Biochemist: The target is UPF0102 protein JOZ60_06690, from a Verrucomicrobiota bacterium.

Target sequence: MGEKIAADYLRRNGFRILYKNFRSRRGGEIDLVCRDRREETLVFVEVKTRTTDAFGPPYAGLIQAQQDRIIQGAKEWLRLLNDPRVPYRFDVVEVLLKPTTRVHLIRGAFQMPDDIYW

Starting minibinder: MKLDERVERIKEKFKKKGLDKDKILELAKDKGKEEEVKEKLKFAEETKDPIEIIGAYYYIAKLLGIDID

Backbone model:
């Protein structure tokens, strides 16, 4: 439910969805892999669906284990492309279902760890 | 390797496995994904962005169990 809403929102905002529910053998998990056509950036998106209207920073609810799984998936994509110049980022899309559907895009919600020899 | 070269190597890997469009769609139909793969193939022909092309073929490759590196 929330992923379809997030995907539709992203398409309306200049993103192209490249892969939904990406999983790698090394434990990578990414809800949506996207191309931000306006920024010419590869974007790895986590979708957080909430059923209440309580607000908090999206990244405050994204635990390290989930970030690690997204990072592992992103590394797989970057290895596939094999071009270190490709700009990329990690976004969160929050989908709030109640009282009405609202979508909030948090650009750059977290960063690739500073591990230059990974 | 430049992204355009990466695109060509991926296409060559599909060709070497005998995976033209008709065969790709046949296999996708067996997995219940024929319409989605049709859309990916059409998109790959229409876009100029090599990252979008690679993404489309990667989706197809993973669906079909094909290694493209």
């Amino acid at each position: 439910m929330g992923e379809k809403i997030a995907a539709d929102y992203l398409r309306r905002n200049g993103f192209r969805i490249l892969y939904k529910n990406f999983r790698s053998r090394r434990g990578g998990e990414i809800d949506l892999v996207c191309r931000d056509r306006r920024e010419e950036t590869l974007v790895f998106v986590e979708v957080k669906t909430r059923t209440t209207d309580a607000f908090g920073p999206p990244y405050a609810g994204l635990i390290q284990a989930q970030q690690d799984r997204i990072i592992q998936g992103a590394k797989e994509w970057l290895r596939l492309l094999n071009d270190p110049r490709v700009p990329y980022r990690f976004d969160v899309v929050e989908v709030l279902l109640k009282p009405t559907t609202r979508v909030h895009l948090i650009r750059g919600a977290f960063q690739m760890p500073d591990d230059i020899y990974w | 390797m430049k992204l355009d070269e990466r695109v060509e190597r991926i296409k060559e890997k599909f060709k070497k496995k005998g995976l033209d469009k008709d065969k790709i769609l046949e296999l996708a139909k067996d997995k219940g994904k024929e319409e989605e793969v049709k859309e990916k193939l059409k998109f790959a022909e229409e876009t100029k962005d090599p990252i979008e092309i690679i993404g489309a073929y990667y989706y197809i490759a993973k669906l079909l169990g094909i290694d493209i590196d």

Structural biologist: All the structures and effects on binding here are computational predictions, not measurements.

Biochemist: How do the binder substitutions K40R, E52Y, Y58F and Y59L change binding?

Structural biologist: They are predicted to erode it severely. In the starting binder, Lys40 hydrogen-bonds to the target's Leu18 backbone, Glu52 forms a salt bridge with its Arg37, and Tyr58 and Tyr59 meet an aromatic patch. The mutant cannot be placed reliably, so no single culprit emerges.

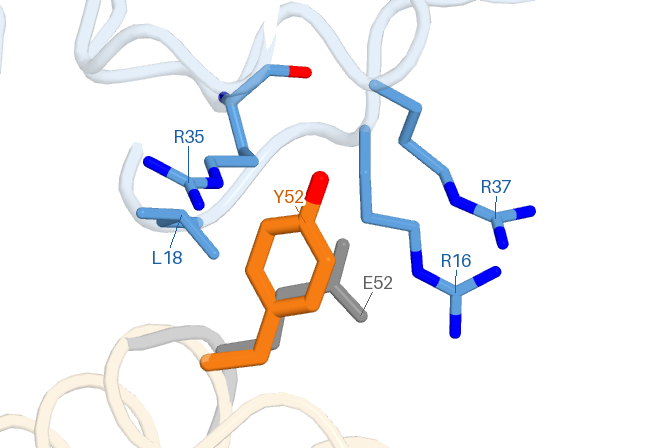
E52Y beside target Arg16, Leu18, Arg35 and Arg37, with the old side chain gray, the new one orange and target residues blue. Throughout, dashed lines are the polar contacts of just the one model drawn; the text counts only contacts that most of the models share.

Biochemist: Would L3E, R6K, D49L and D69H make the binder better?

Structural biologist: Probably not; it looks far worse, again without a trustworthy binding position. Glu3 would put a charge where leucine touches target Leu81, Asp83 and Val86, and Leu49 cannot keep aspartate's salt bridge to target Arg35. Either could plausibly hurt.

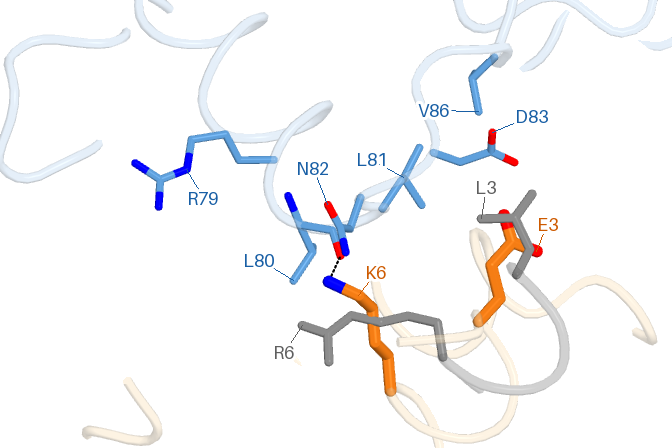
R6K and L3E near target Leu80, Leu81, Asp83 and Val86.

Biochemist: Does the mutant with L3I and Y59L bind less or more avidly than the incumbent?

Structural biologist: Much less avidly, in the prediction. In the binder's first helix, Ile3 keeps target Leu81 but loses Asp83 and Val86. In the fourth, Leu59 still meets target Tyr19, though without an aromatic ring. Both side chains are hydrophobic, so shape may matter.

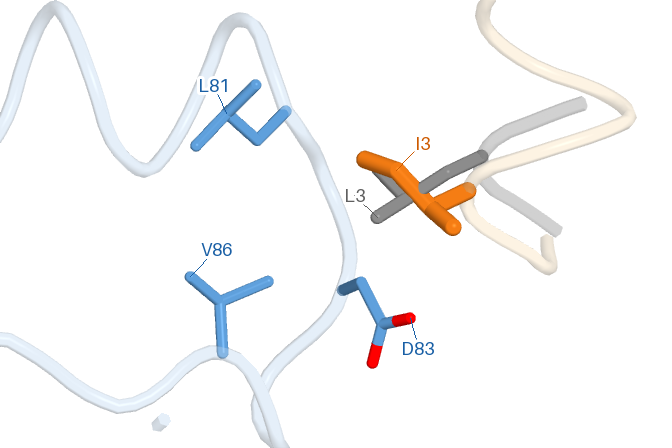
L3I with target Leu81, Asp83 and Val86.

Biochemist: With F43Y and Y59N, is binding tightened or loosened?

Structural biologist: Seemingly neither, as modelled. Tyr43, in the binder's third helix, keeps target Arg16 but leaves Arg37. Asn59 stays against target Tyr19 and adds a hydrogen bond to the Leu18 backbone, perhaps compensating for the missing ring.

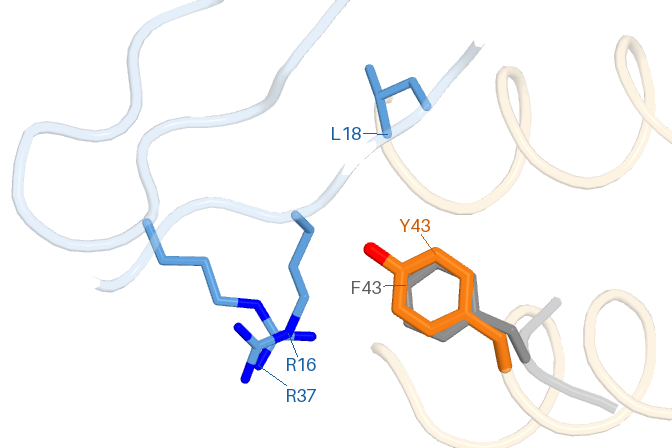
F43Y with target Arg16, Leu18 and Arg37.

Biochemist: Given T47A and D69T, would the binder hold on more firmly?

Structural biologist: No, about as firmly as before, by prediction. Both are peripheral loop positions. Ala47 gives up a faint contact with target Arg37, and Thr69 grazes target Leu80 as aspartate does. The starting design remains the incumbent.

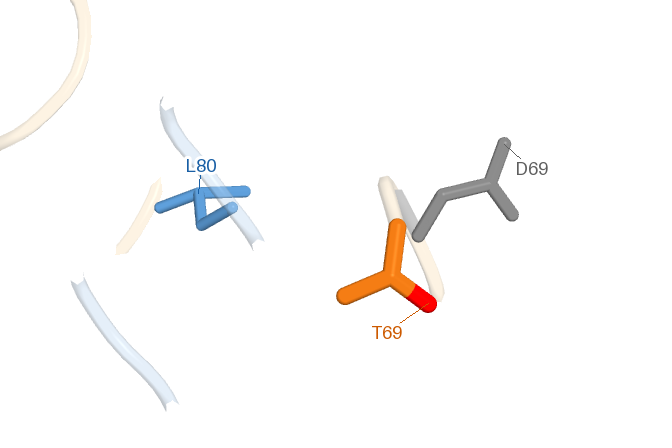
D69T near target Leu80.

Biochemist: What do E36D and F43Y do to binding?

Structural biologist: They are predicted to boost it, and both carry forward into a new incumbent. Neither glutamate nor aspartate at binder position 36 makes a lasting contact, and Tyr43 again keeps only target Arg16. The gain may be indirect: binder Glu52 adds a salt bridge to Arg16, and Lys40 a hydrogen bond to the target's Ile17 backbone.

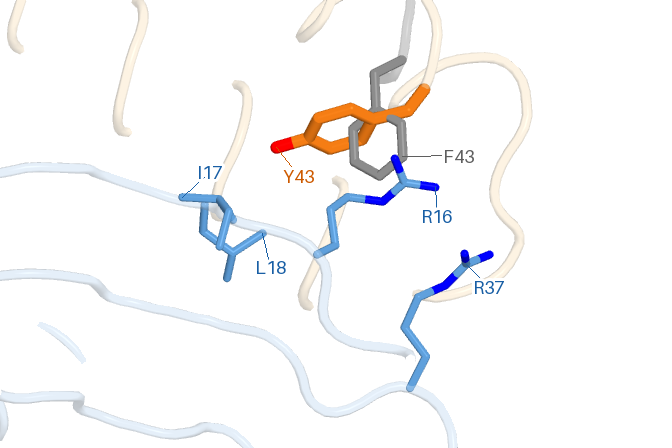
F43Y with target Arg16, Ile17, Leu18 and Arg37.

Biochemist: Would R9L and G55F improve on that?

Structural biologist: Probably not; predicted binding is worse. Position 9 stays off the interface. Gly55, in the fourth helix, only brushes target Leu18 and Trp77, whereas phenylalanine also reaches Tyr19, Val33, Leu42 and Leu81. But binder Ile54 loses target Leu80 and Tyr58 loses Phe22, so the ring may wedge its neighbors away.

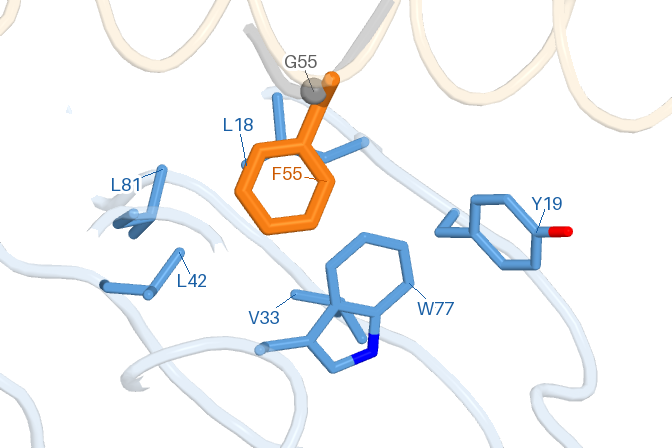
G55F among target Leu18, Tyr19, Val33, Leu42, Trp77 and Leu81.

Biochemist: Is binding less or more avid with R6M, E52V, Y58I and Y59W?

Structural biologist: Far less avid, the model suggests. Met6 loses arginine's hydrogen bond to the target's Leu80 backbone, and Val52 cannot pair with Arg16 and Arg37. Ile58 keeps target Trp77 and Leu80 but loses Phe22 and a hydrogen bond to Glu76, while Trp59 simply keeps Tyr19. The lost polar bonds may add up.

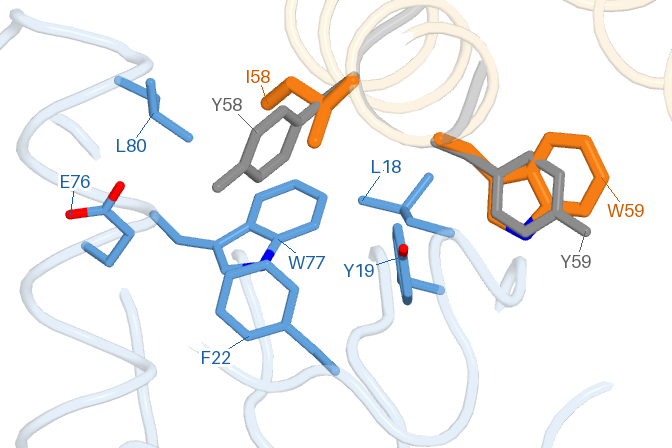
Y58I and Y59W near target Tyr19, Phe22, Glu76, Trp77 and Leu80.

Biochemist: Do R6K, T47S, I51V and K62N tighten or loosen binding?

Structural biologist: They tighten it, by the look of the prediction, and all four join the incumbent. Lys6 keeps the backbone hydrogen bond to target Leu80 and also nestles against that residue. Ser47 skims target Arg16, and Val51 keeps isoleucine's contacts with Arg35 and Val86. Asn62 gives up target Phe22 but hydrogen-bonds to Tyr19. Elsewhere, binder Asp36 and Glu39 gain salt bridges to target Lys20 and Arg11. The credit belongs to the set.

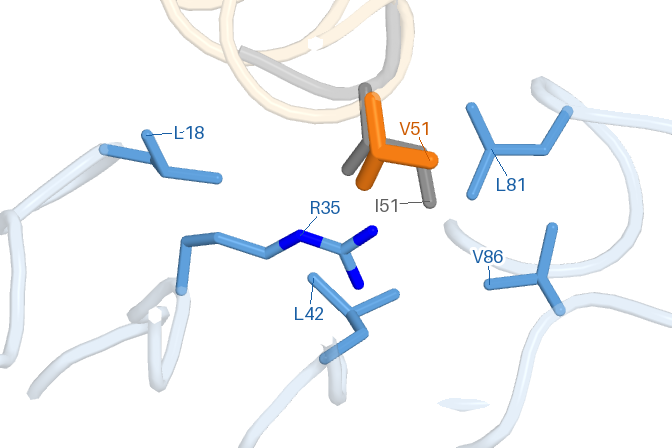
I51V with target Leu18, Arg35, Leu42, Leu81 and Val86.

Biochemist: Would E52D and Y58T give a firmer hold?

Structural biologist: No, the computed hold is less firm. Asp52 keeps the charge but is shorter, trading target Arg37 for Arg35 as a salt-bridge partner and losing Leu18. Thr58 no longer reaches target Phe22. Reach may matter at both positions.

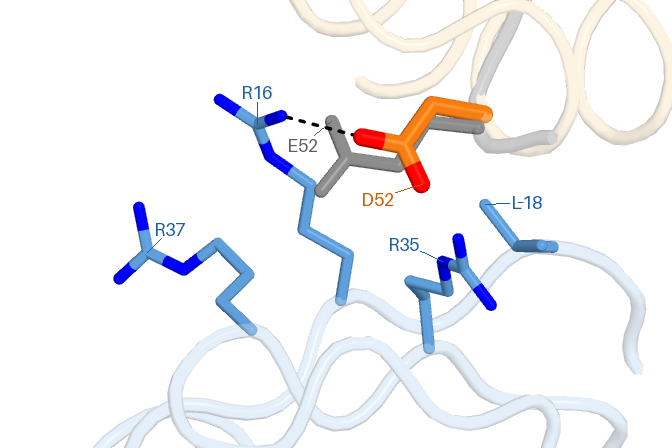
E52D with target Arg16, Leu18, Arg35 and Arg37.

Biochemist: How do K40L, Y43Q, G55T and Y58K affect binding?

Structural biologist: They erode it sharply in the model. Leu40 loses lysine's contacts with target Ile17 and Leu18, and Gln43 hardly reaches Arg16. Thr55 gains closer contact with target Leu18 and Trp77, but Lys58 retains only Leu80, abandoning Tyr19, Phe22 and Trp77. That aromatic patch probably suits a ring better than a charge.

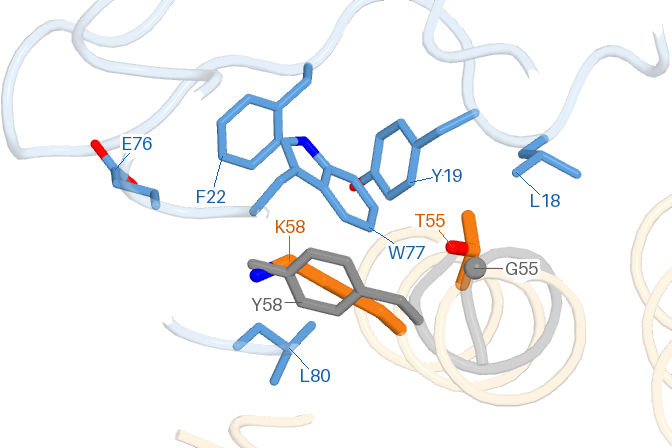
Y58K and G55T near target Leu18, Tyr19, Phe22, Trp77 and Leu80.

Biochemist: Would D30E and K40S make a better binder?

Structural biologist: Probably not; predicted binding looks unchanged. Position 30, in the second helix, stays clear of the target. Ser40 drops the contacts with target Ile17 and Leu18, while binder Tyr59 picks up Leu18 and Lys20. Lys40's hydrogen bond therefore seems dispensable.

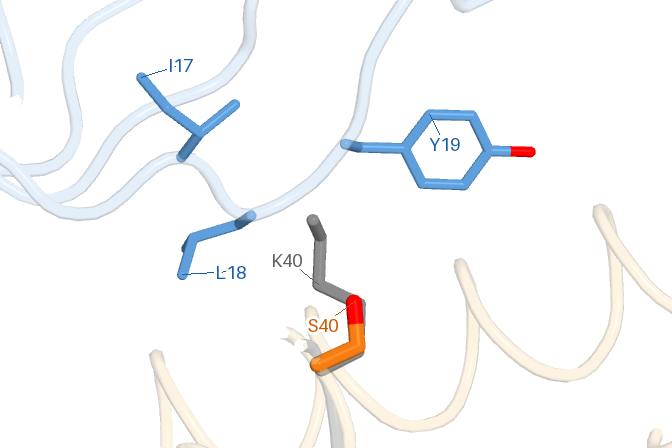
K40S near target Ile17, Leu18 and Tyr19.

Biochemist: And K40L with G55E: less or more avid?

Structural biologist: Far less avid by prediction, with no dependable arrangement of the complex. Glu55 would push a charge toward hydrophobic target Leu18 and Trp77, where glycine takes almost no room. That is a plausible cause, but Leu40 may contribute.

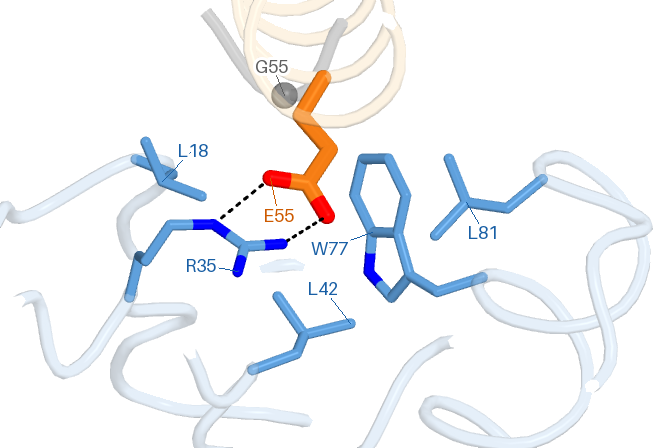
G55E near target Leu18, Arg35, Leu42, Trp77 and Leu81.

Biochemist: With Y58S and N62E, is binding tighter or looser?

Structural biologist: Looser, as computed. Little Ser58 keeps target Tyr19 but leaves Phe22, Trp77 and Leu80 uncovered. Glu62 still touches Tyr19, without asparagine's hydrogen bond. Both losses thin the contact with that aromatic patch.

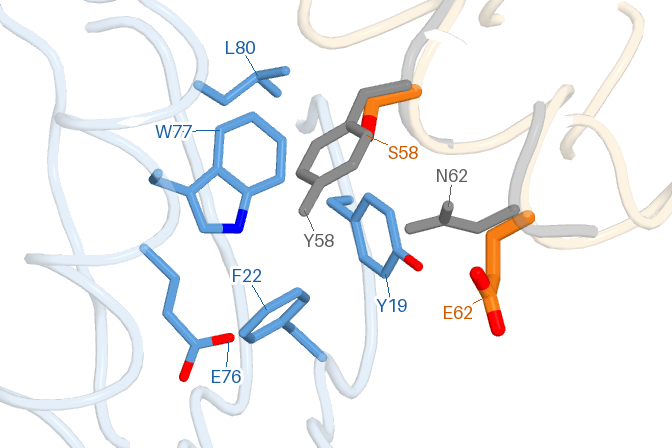
Y58S and N62E near target Tyr19, Phe22, Trp77 and Leu80.

Biochemist: With L3A, E52D, N62D and I68M in place, would it hold more firmly?

Structural biologist: No, it is expected to hold much less firmly. Ala3 only grazes target Leu81, Asp52 keeps just its salt bridge to Arg16, and Met68 leaves Leu80. Asp62 preserves the hydrogen bond to target Tyr19, so the other three look more suspect.

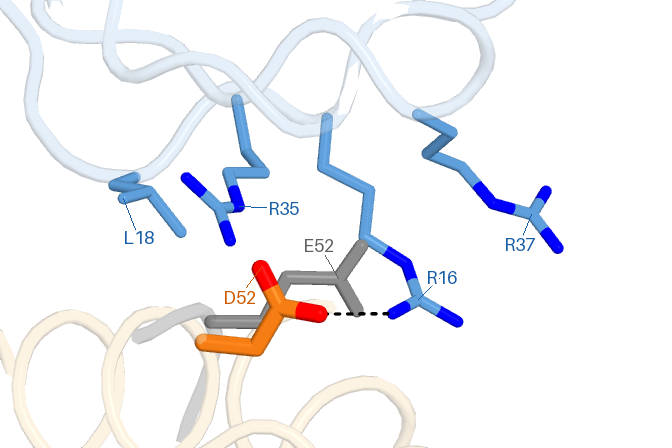
E52D with target Arg16, Leu18, Arg35 and Arg37.

Biochemist: What is the effect of G55I and Y59L?

Structural biologist: Predicted binding erodes badly. Ile55 presses against target Leu18 and Trp77, and Leu59 adds Trp77 to its Tyr19 contact. Yet the binder shifts, breaking the salt bridges to target Lys20 and Arg11. Bulk at 55 may displace it, although Y59L also appears in two earlier poor mutants.

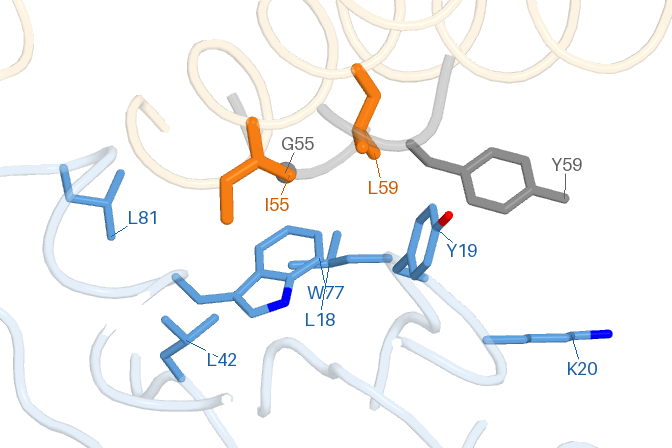
G55I and Y59L near target Leu18, Tyr19, Trp77 and Leu81.

Biochemist: Would E39F and K40L be an improvement?

Structural biologist: Probably not; the prediction is far worse. Phe39 forfeits the salt bridge to target Arg11, and neither it nor Leu40 finds a lasting partner. Salt bridges from binder Asp36 and Glu52 to target Lys20 and Arg16 also vanish. Since serine is tolerated at 40, losing lysine alone is an unlikely explanation; this face may dislike greasy side chains.

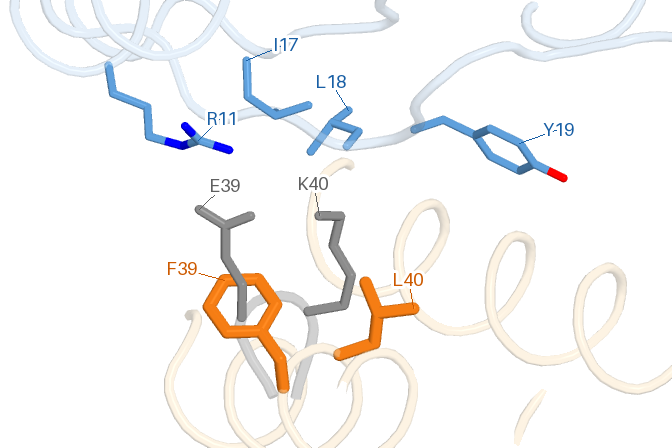
K40L and E39F near target Arg11, Ile17, Leu18 and Tyr19.

Biochemist: How avidly does the mutant with D30E, D36E, K40S and G55A bind?

Structural biologist: About as avidly as the incumbent, in the model. Glu30 and Ser40 again stay off the target, and Glu36 preserves the salt bridge to its Lys20. Ala55 fits against target Leu18 and Trp77. Compared with D30E and K40S alone, little changes, so there seems to be room for a methyl group.

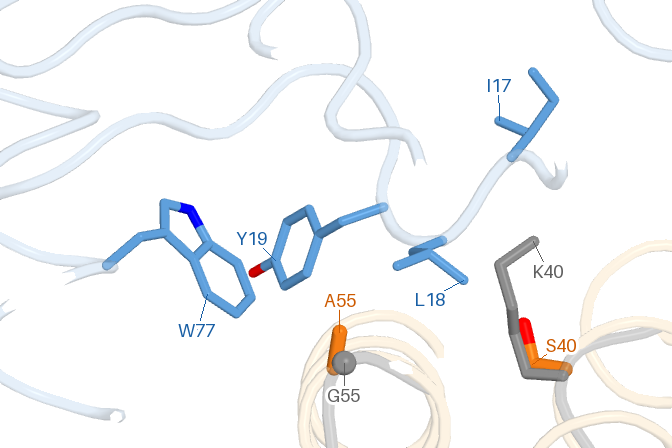
G55A and K40S near target Ile17, Leu18, Tyr19 and Trp77.

Biochemist: Do Y43D and I54V tighten or loosen binding?

Structural biologist: They loosen it, going by the prediction. Asp43 replaces ring contact with target Arg16 by a salt bridge, and the smaller Val54 still meets Leu80 and Leu81. However, the salt bridges to target Lys20 and Arg11 disappear, so the new charge pair may not repay what is lost.

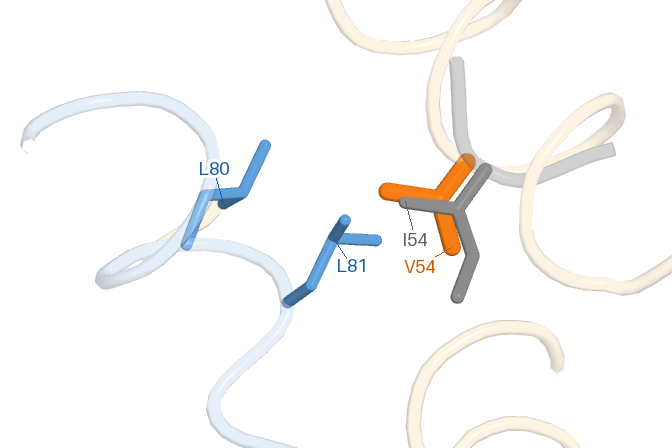
I54V with target Leu80 and Leu81.

Biochemist: Which design comes out best?

Structural biologist: The one carrying R6K, E36D, F43Y, T47S, I51V and K62N. Its interface is modelled with confidence, and its predicted binding is far better than the starting design's.

Final sequence: MKLDEKVERIKEKFKKKGLDKDKILELAKDKGKEEDVKEKLKYAEESKDPVEIIGAYYYIANLLGIDID

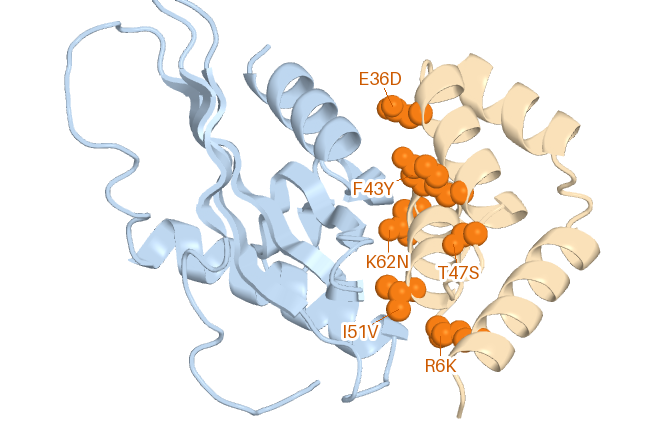
The final complex, target pale blue and binder pale orange, with side chains that differ from the start as orange spheres.

Biochemist: What does this target want from a binder?

Structural biologist: The predictions favor a hydrophobic center bordered by charge pairs, though most of the evidence comes from combined substitutions. Binder Tyr58 spans target Tyr19, Phe22, Trp77 and Leu80, and every mutant replacing it fares worse. Leu3, Val51, Ile54 and Ile68 supply aliphatic contact around target Leu80, Leu81 and Val86, while Lys6 hydrogen-bonds to the Leu80 backbone. Beside target Tyr19, the models favor tyrosine or perhaps asparagine at binder position 59, and asparagine at 62.

For the target's basic residues, they favor acids: full-length Glu52 for Arg16 and Arg37, Asp49 for Arg35, Glu39 for Arg11, and aspartate or glutamate at 36 for Lys20. An aromatic ring at 43 suits Arg16.

They favor keeping binder position 55 as small as glycine or alanine, and avoiding leucine at 40 or 59, replacements for Leu3, and a shorter or uncharged residue at 52. Extra hydrophobic contact appears to be a poor bargain when it disturbs the surrounding fit.